# Fitting an antibody to a HicB antitoxin

The surface our binder covers has an extended strand, a hydrophobic patch where sheet meets helix, and a short helical tail. It belongs to a HicB family antitoxin from a Myxococcus type II toxin-antitoxin system.

Target sequence: MSCRRLSLIYSSKRTSSGWRVSITADGLAPVSEEAPTSDEAKTAAYASLQRLVDESEARGRPIRIEDYAVQTQFDPEEVFQ

Starting antibody Fv: VH: QVQLVQSGAEVKKPGSSVKVSCKASGGTLSESPISWVRQAPGQGLEWMGWIVPFFKKKNYAQKFQGRVIITADESSNTAYMELNSLKSEDTAVYYCAKIVIFIVEDDDSSNNEIKTIWGQGTMVTVSS VL: DIVLTQTPLSLPVSLGDQASISCRSSQSLVEDYVYNNMHWYLQKPGQSPKLLIYKISNRYSGVPDRFSGSGSGTDFTLKISRVEAEDLGVYFCSQIDDDQQITFGAGTKLELK

The two are predicted to dock like this:
Amino acid sequence: MSCRRLSLIYSSKRTSSGWRVSITADGLAPVSEEAPTSDEAKTAAYASLQRLVDESEARGRPIRIEDYAVQTQFDPEEVFQ
Amino acid sequence: QVQLVQSGAEVKKPGSSVKVSCKASGGTLSESPISWVRQAPGQGLEWMGWIVPFFKKKNYAQKFQGRVIITADESSNTAYMELNSLKSEDTAVYYCAKIVIFIVEDDDSSNNEIKTIWGQGTMVTVSS
Amino acid sequence: DIVLTQTPLSLPVSLGDQASISCRSSQSLVEDYVYNNMHWYLQKPGQSPKLLIYKISNRYSGVPDRFSGSGSGTDFTLKISRVEAEDLGVYFCSQIDDDQQITFGAGTKLELK
Repeated sequence: MSCRRLSLIYSSKRTSSGWRVSITADGLAPVSEEAPTSDEAKTAAYASLQRLVDESEARGRPIRIEDYAVQTQFDPEEVFQ
Repeated sequence: QVQLVQSGAEVKKPGSSVKVSCKASGGTLSESPISWVRQAPGQGLEWMGWIVPFFKKKNYAQKFQGRVIITADESSNTAYMELNSLKSEDTAVYYCAKIVIFIVEDDDSSNNEIKTIWGQGTMVTVSS
Repeated sequence: DIVLTQTPLSLPVSLGDQASISCRSSQSLVEDYVYNNMHWYLQKPGQSPKLLIYKISNRYSGVPDRFSGSGSGTDFTLKISRVEAEDLGVYFCSQIDDDQQITFGAGTKLELK
């Protein structure tokens, strides 16, 4: 019986006050960051993800994001500017 | 609208390497995957691999594992594909492409769409 | 690894004919999500491939309604109700997996008799 690959889902969405970027990764707490611009929300989400990875490593449970299957989904406004 | 503009045609000798560039204009080299696809003369499309710059993650087709290096430089808004140890059968047009998935409604994952943006292609000829 | 098998590899037609192209997947596909679903591209001579149909039956922006897609599970079909000169070229079925890896069928060349 094969094991299911660890999964990471990146999602970016326009909100009424700016942008929300969400990252759900197996074995980590979910990340959700809002900011006035898409770039700011992405940067905050990446920083939050990196903190969770660092905390897991410090507890003796290293996480390698490169081992995850990655899906990405975007808001139409992000691509159709 | 984002456009992908690739570097010009190349003629290479067997055993050498080629590095093809793909510059995004009219937008940024975003968190969506940038794929490389090649097509030998008279043949079908062959996916080589992708990069997702945001996660610094790469994925290569098994056939090209060990010979292909895909990179991205976010400051220059450019992706690159390098193919090493070239053989005559590597003669092909090489495309970069962005394939972007959208969610049209927040609460229904089945309501998703796809958009594709292709570079113009780069002819690489490998001959003695 | 998923394998997509297209038939026929060459489809000679006269203008105005109906054309039908088949794609069989080695694995069962889903119907309501872009990942693990069937998509179709058209590549005209000298051009980059262009998306034609996504998620089995959805026409991409600007694609005429003479193009239709259908199928489920492992068997999928692209039909052209009345072939026009601008439809000539190579048709590829394609699938994107959970890790955004892409598979293409070998292609079907739609050409004049």

Nobody has measured binding here; every structure and outcome is a computed prediction. H: and L: mark the binder's heavy and light chains, each numbered sequentially, and residues without a prefix belong to the target. Each variant is made from, and compared with, the working design, our best so far.

## 1. H:E31→W/H:F55→N/H:K115→Y

Problem: Would these mutations together strengthen the grip on the target?

Solution: No, the predicted grip is far weaker, so we keep the starting design. In it, H:E31 forms a salt bridge with K42, H:F55 covers L8, Y10 and L49, and H:K115 lies against F80. The variant cannot be placed reliably, and we cannot single out a culprit.

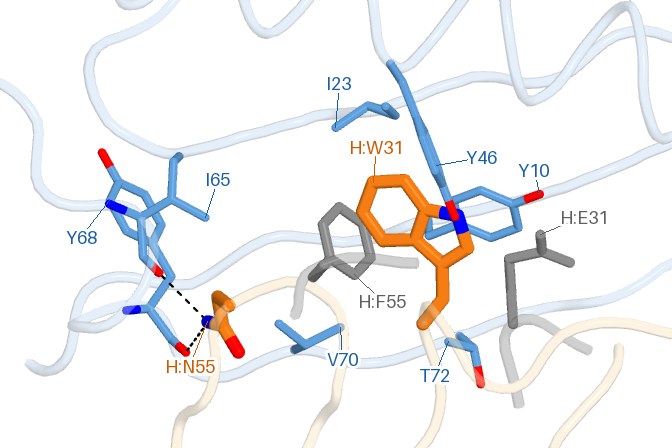
H:E31→W and H:F55→N appear near Y10, Y46 and V70, with old side chains gray, new ones orange and target residues blue. Only one of the repeated predictions is pictured each time, with dashes for its possible hydrogen bonds; the discussion ignores those that don't recur across predictions.

## 2. H:V100→A

Problem: Will the target be bound less tightly after H:V100→A?

Solution: No, about as tightly in the model, and valine stays. This CDR-H3 residue trades contact with F74 for F80, while L:Y33 loses its hydrogen bond to Q71. A smaller nonpolar group seems tolerable here.

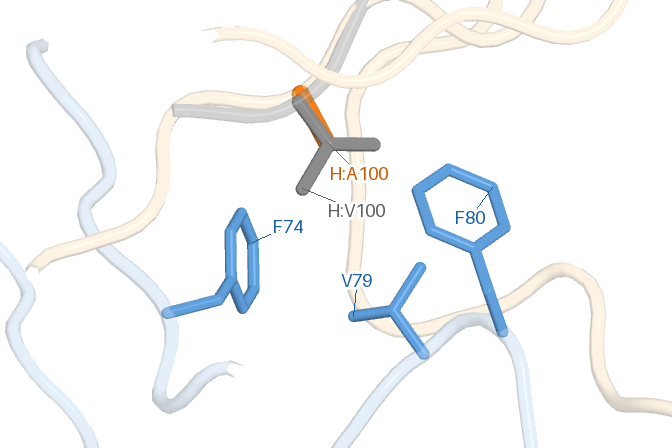
H:V100→A is shown with F74, V79 and F80.

## 3. L:Y35→V

Problem: Is the L:Y35→V variant worse at binding than the working design?

Solution: No, it is predicted to be equivalent, and we leave it aside. The CDR-L1 tyrosine rests against Q71 and hydrogen-bonds to the T72 backbone; valine only grazes Q71. L:Q100 also loses its bond to the V70 backbone, so these contacts appear dispensable.

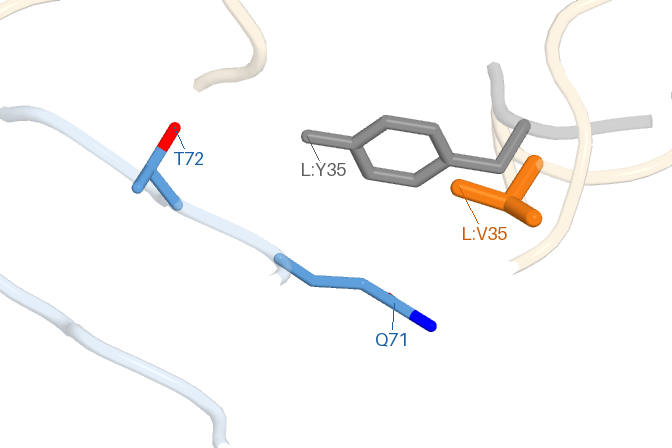
L:Y35→V is drawn beside Q71 and T72.

## 4. H:F102→V

Problem: Does H:F102→V weaken or strengthen binding?

Solution: It greatly strengthens predicted binding, giving us a new working design. Phenylalanine touches F74, P76 and F80, whereas valine keeps only P76. However, H:I103 now nestles against F74, and L:Q100 gains a hydrogen bond to the T72 backbone. A compact, β-branched residue probably lets CDR-H3 settle better along the target's strand.

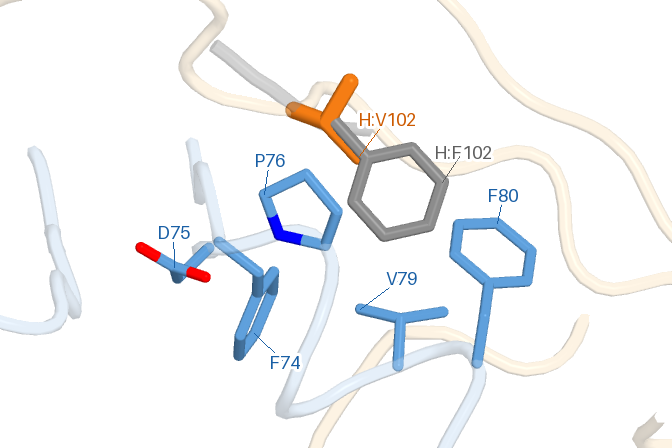
H:F102→V is shown among F74, P76 and F80.

## 5. H:V102→W

Problem: Would H:V102→W tighten the binder's hold?

Solution: No, the predicted hold is far weaker, and valine remains. Its contact with P76 gives way to a complex too uncertain to interpret. Valine beats both aromatic residues, which suggests that space is limited.

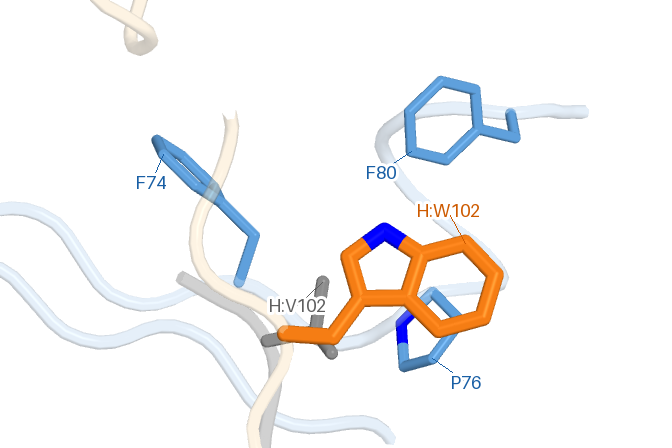
H:V102→W is drawn with F74, P76 and F80.

## 6. H:N112→R/L:Y35→K/L:D99→Y

Problem: Will the target be held less tightly after these mutations?

Solution: No, the computed hold is about equal, and none is adopted. H:R112 hydrogen-bonds to Q73, which asparagine only brushes, and H:D106 gains a salt bridge with R20. L:K35 bonds to Q71 instead of the T72 backbone. L:Y99 still touches A69 but gives up aspartate's salt bridge with R5 and bond to the V70 backbone. Gains and losses may cancel.

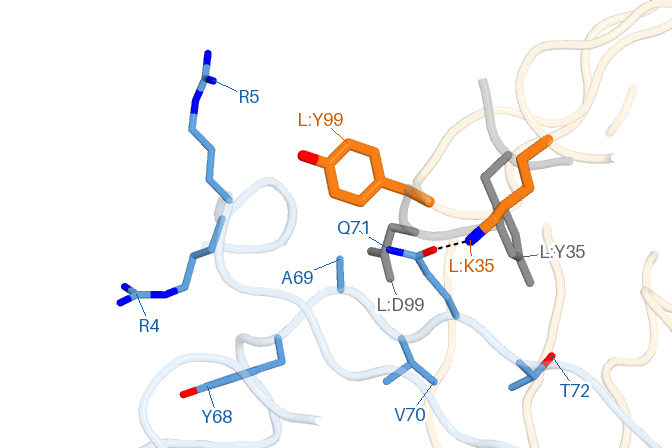
L:D99→Y and L:Y35→K are shown with R5, A69, V70, Q71 and T72.

## 7. H:S32→R/H:F55→Y/L:Y35→S

Problem: Is this variant a poorer binder than the working design?

Solution: Yes, far poorer by prediction, so we discard it. It has no dependable modelled arrangement. Beforehand, H:S32 touches F74, H:F55 sits among L8, Y10, I65 and V70, and L:Y35 meets Q71 and T72. Arginine might crowd F74, or tyrosine's hydroxyl might suit the hydrophobic patch poorly, but neither is tested alone.

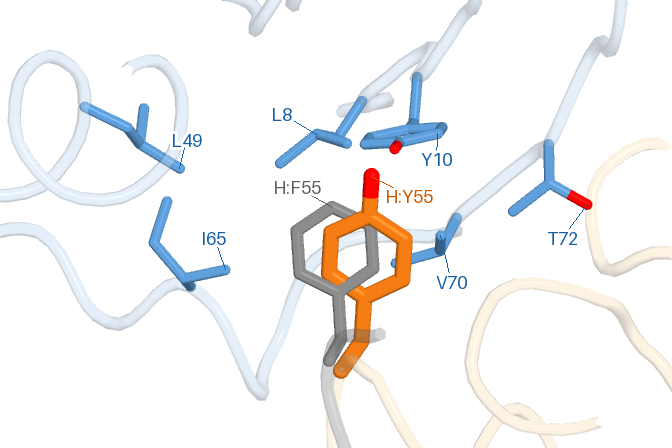
H:F55→Y appears among L8, Y10, I65 and V70.

## 8. H:E31→N

Problem: Does H:E31→N weaken or strengthen binding?

Solution: Neither; predicted binding is steady, and glutamate stays. Asparagine exchanges the K42 salt bridge for a hydrogen bond to the E78 backbone, while H:I103 loses contact with K13. Apparently this CDR-H1 position can do without a charge.

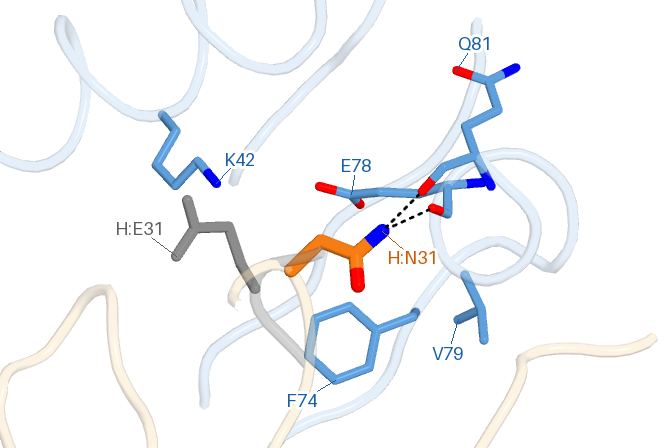
H:E31→N is shown with K42 and E78.

## 9. H:E31→M

Problem: Would H:E31→M strengthen the grip?

Solution: No, the modelled grip weakens sharply, so we drop it. Methionine still lies against K42 but forms no salt bridge, and L:Q100 loses its bond to the T72 backbone. Since asparagine is tolerated, the likelier trouble is losing polarity at this position.

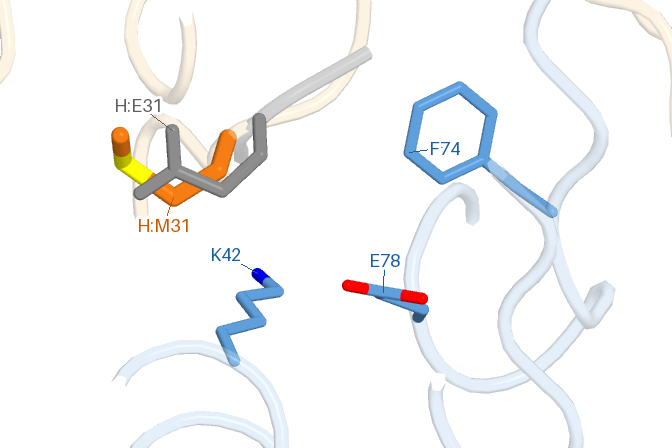
H:E31→M is drawn with K42, F74 and E78.

## 10. H:S32→V

Problem: Will the target be bound less tightly after H:S32→V?

Solution: No, more tightly in the prediction, and this becomes the working design. Valine keeps serine's contact with F74 and also reaches E78. H:T28, H:S30 and H:K98 gain hydrogen bonds to the backbones of Q81, E78 and V79, respectively. Securing the tail plausibly outweighs the lost packing of H:E31 against K42 and H:I103 against F74.

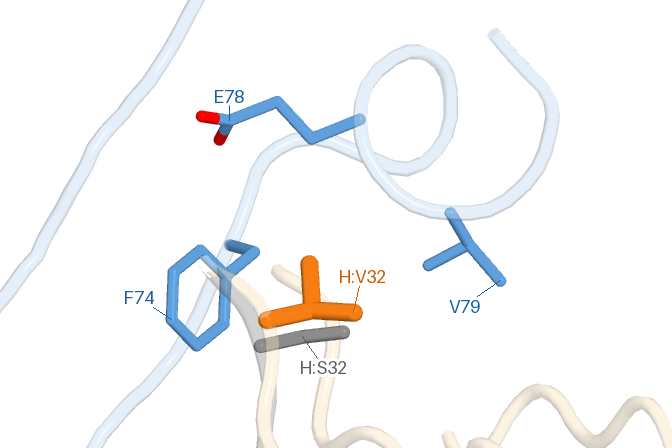
H:S32→V appears beside F74, E78 and V79.

## 11. L:D98→E

Problem: Is the L:D98→E variant worse at binding than the working design?

Solution: Yes, it is predicted to be worse, and aspartate stays. Both residues bond to Q71 through their own backbone, but neighbouring L:D99 loses its bond to the V70 backbone. The longer side chain may disturb CDR-L3, and a new salt bridge between H:D106 and R20 does not compensate.

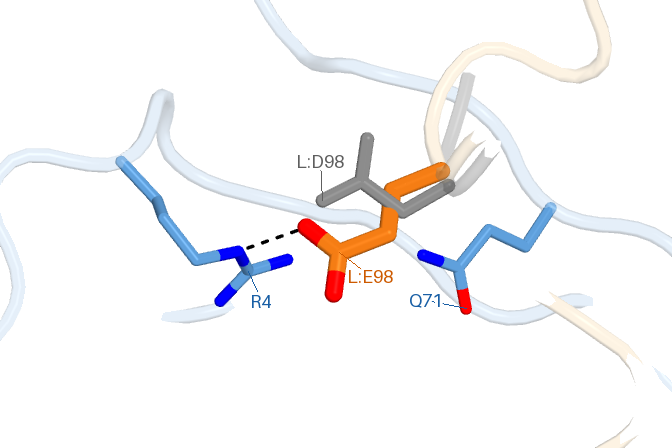
L:D98→E is shown with R4 and Q71.

## 12. H:V32→M

Problem: Does H:V32→M weaken or strengthen binding?

Solution: It greatly weakens predicted binding, so we keep valine. Methionine adds V79 to the F74 and E78 contacts, and H:E31 gains packing against Y10, K42 and F74. Yet the tail's hydrogen bonds to H:T28, H:S30 and H:K98 vanish. Serine also lacks them and fares better, so methionine's bulk is probably part of the cost.

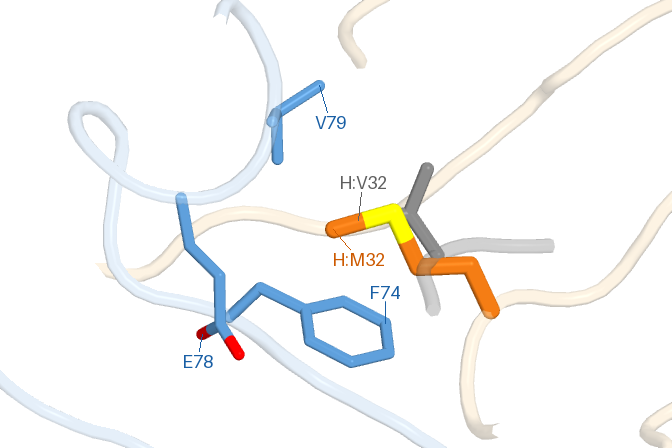
H:V32→M is drawn with F74, E78 and V79.

## 13. H:V32→S/H:I101→N/H:K115→R

Problem: Would these mutations together strengthen the grip?

Solution: Yes, the predicted grip is stronger, and all are carried into the working design. H:N101 keeps isoleucine's Q73 contact and backbone pairing with F74, adding a hydrogen bond to the T72 backbone. H:R115 lies against P76 and F80, where lysine meets V79 and F80. The restored H:S32 touches V79 instead of E78, alongside F74.

The tail bonds gained with valine disappear, while H:E31 packs against K42 and F74, and H:F54 reaches A45. Asparagine's amide seems well suited to a strand edge, but no mutation can take the credit alone.

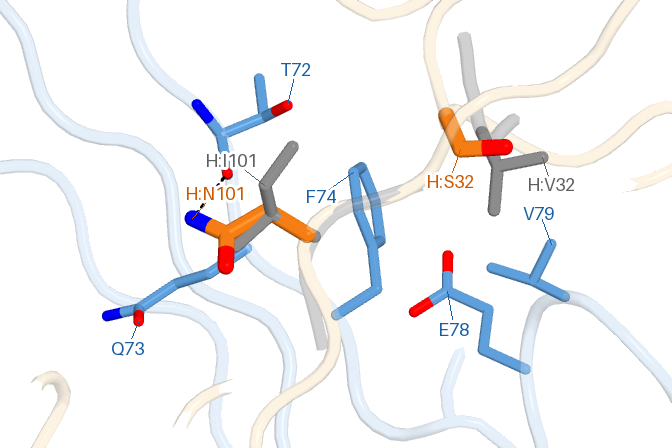
H:I101→N and H:V32→S are shown with T72, Q73, F74 and V79.

## 14. H:T116→V

Problem: Will the target be bound less tightly after H:T116→V?

Solution: Yes, less tightly in the model, so threonine stays. It merely skims F80, and valine makes no lasting contact. Elsewhere, H:V2, H:S32 and H:P33 lose F80, V79 and F74, respectively, although H:L29 and H:E31 gain contacts. The effect looks indirect, and the contacts do not reveal its cause.

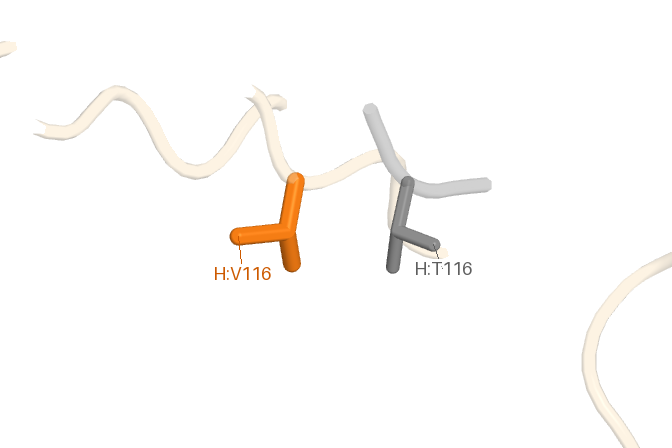
H:T116→V is shown with no target residue near enough to draw.

## 15. H:V100→F

Problem: Is the H:V100→F variant a poorer binder than the working design?

Solution: Yes, it is predicted to be poorer, and we retain valine. Phenylalanine keeps F74 and V79 but loses F80. H:S32 and H:P33 lose V79 and F74, and H:E31 approaches the like-charged E78. Given that alanine is tolerated in the starting design, the ring is probably too large.

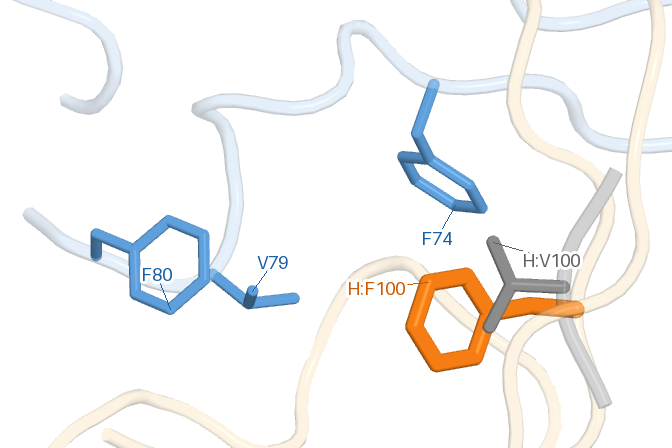
H:V100→F appears among F74, V79 and F80.

## What this target wants

The best design carries H:I101→N/H:F102→V/H:K115→R. Its interface is modelled with confidence, and its predicted binding is far better than at the start.

Final sequence: VH: QVQLVQSGAEVKKPGSSVKVSCKASGGTLSESPISWVRQAPGQGLEWMGWIVPFFKKKNYAQKFQGRVIITADESSNTAYMELNSLKSEDTAVYYCAKIVNVIVEDDDSSNNEIRTIWGQGTMVTVSS VL: DIVLTQTPLSLPVSLGDQASISCRSSQSLVEDYVYNNMHWYLQKPGQSPKLLIYKISNRYSGVPDRFSGSGSGTDFTLKISRVEAEDLGVYFCSQIDDDQQITFGAGTKLELK

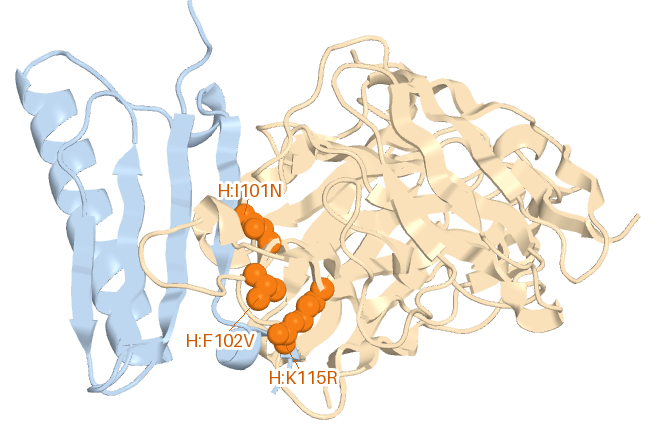
The whole final complex has the target in pale blue, the binder in pale orange and side chains that differ from the start as orange spheres.

The predictions favor a binder that follows the strand from V70 to F74. H:N101 and H:I103 pair with the F74 backbone, while L:D98, L:D99 and L:Q100 supply hydrogen bonds along V70 to T72. H:F54 and H:F55 fill the hydrophobic patch around Y10, though neither is tested alone.

Around F74 and the tail, the models prefer compact side chains: valine at H:102, valine or alanine at H:100, and serine or valine at H:32. The long H:R115 lies across P76 and F80, and H:31, near K42, does best when polar.

The predictions argue against aromatic rings at H:100 or H:102, methionine at H:31 or H:32, and even the modest changes L:D98→E and H:T116→V.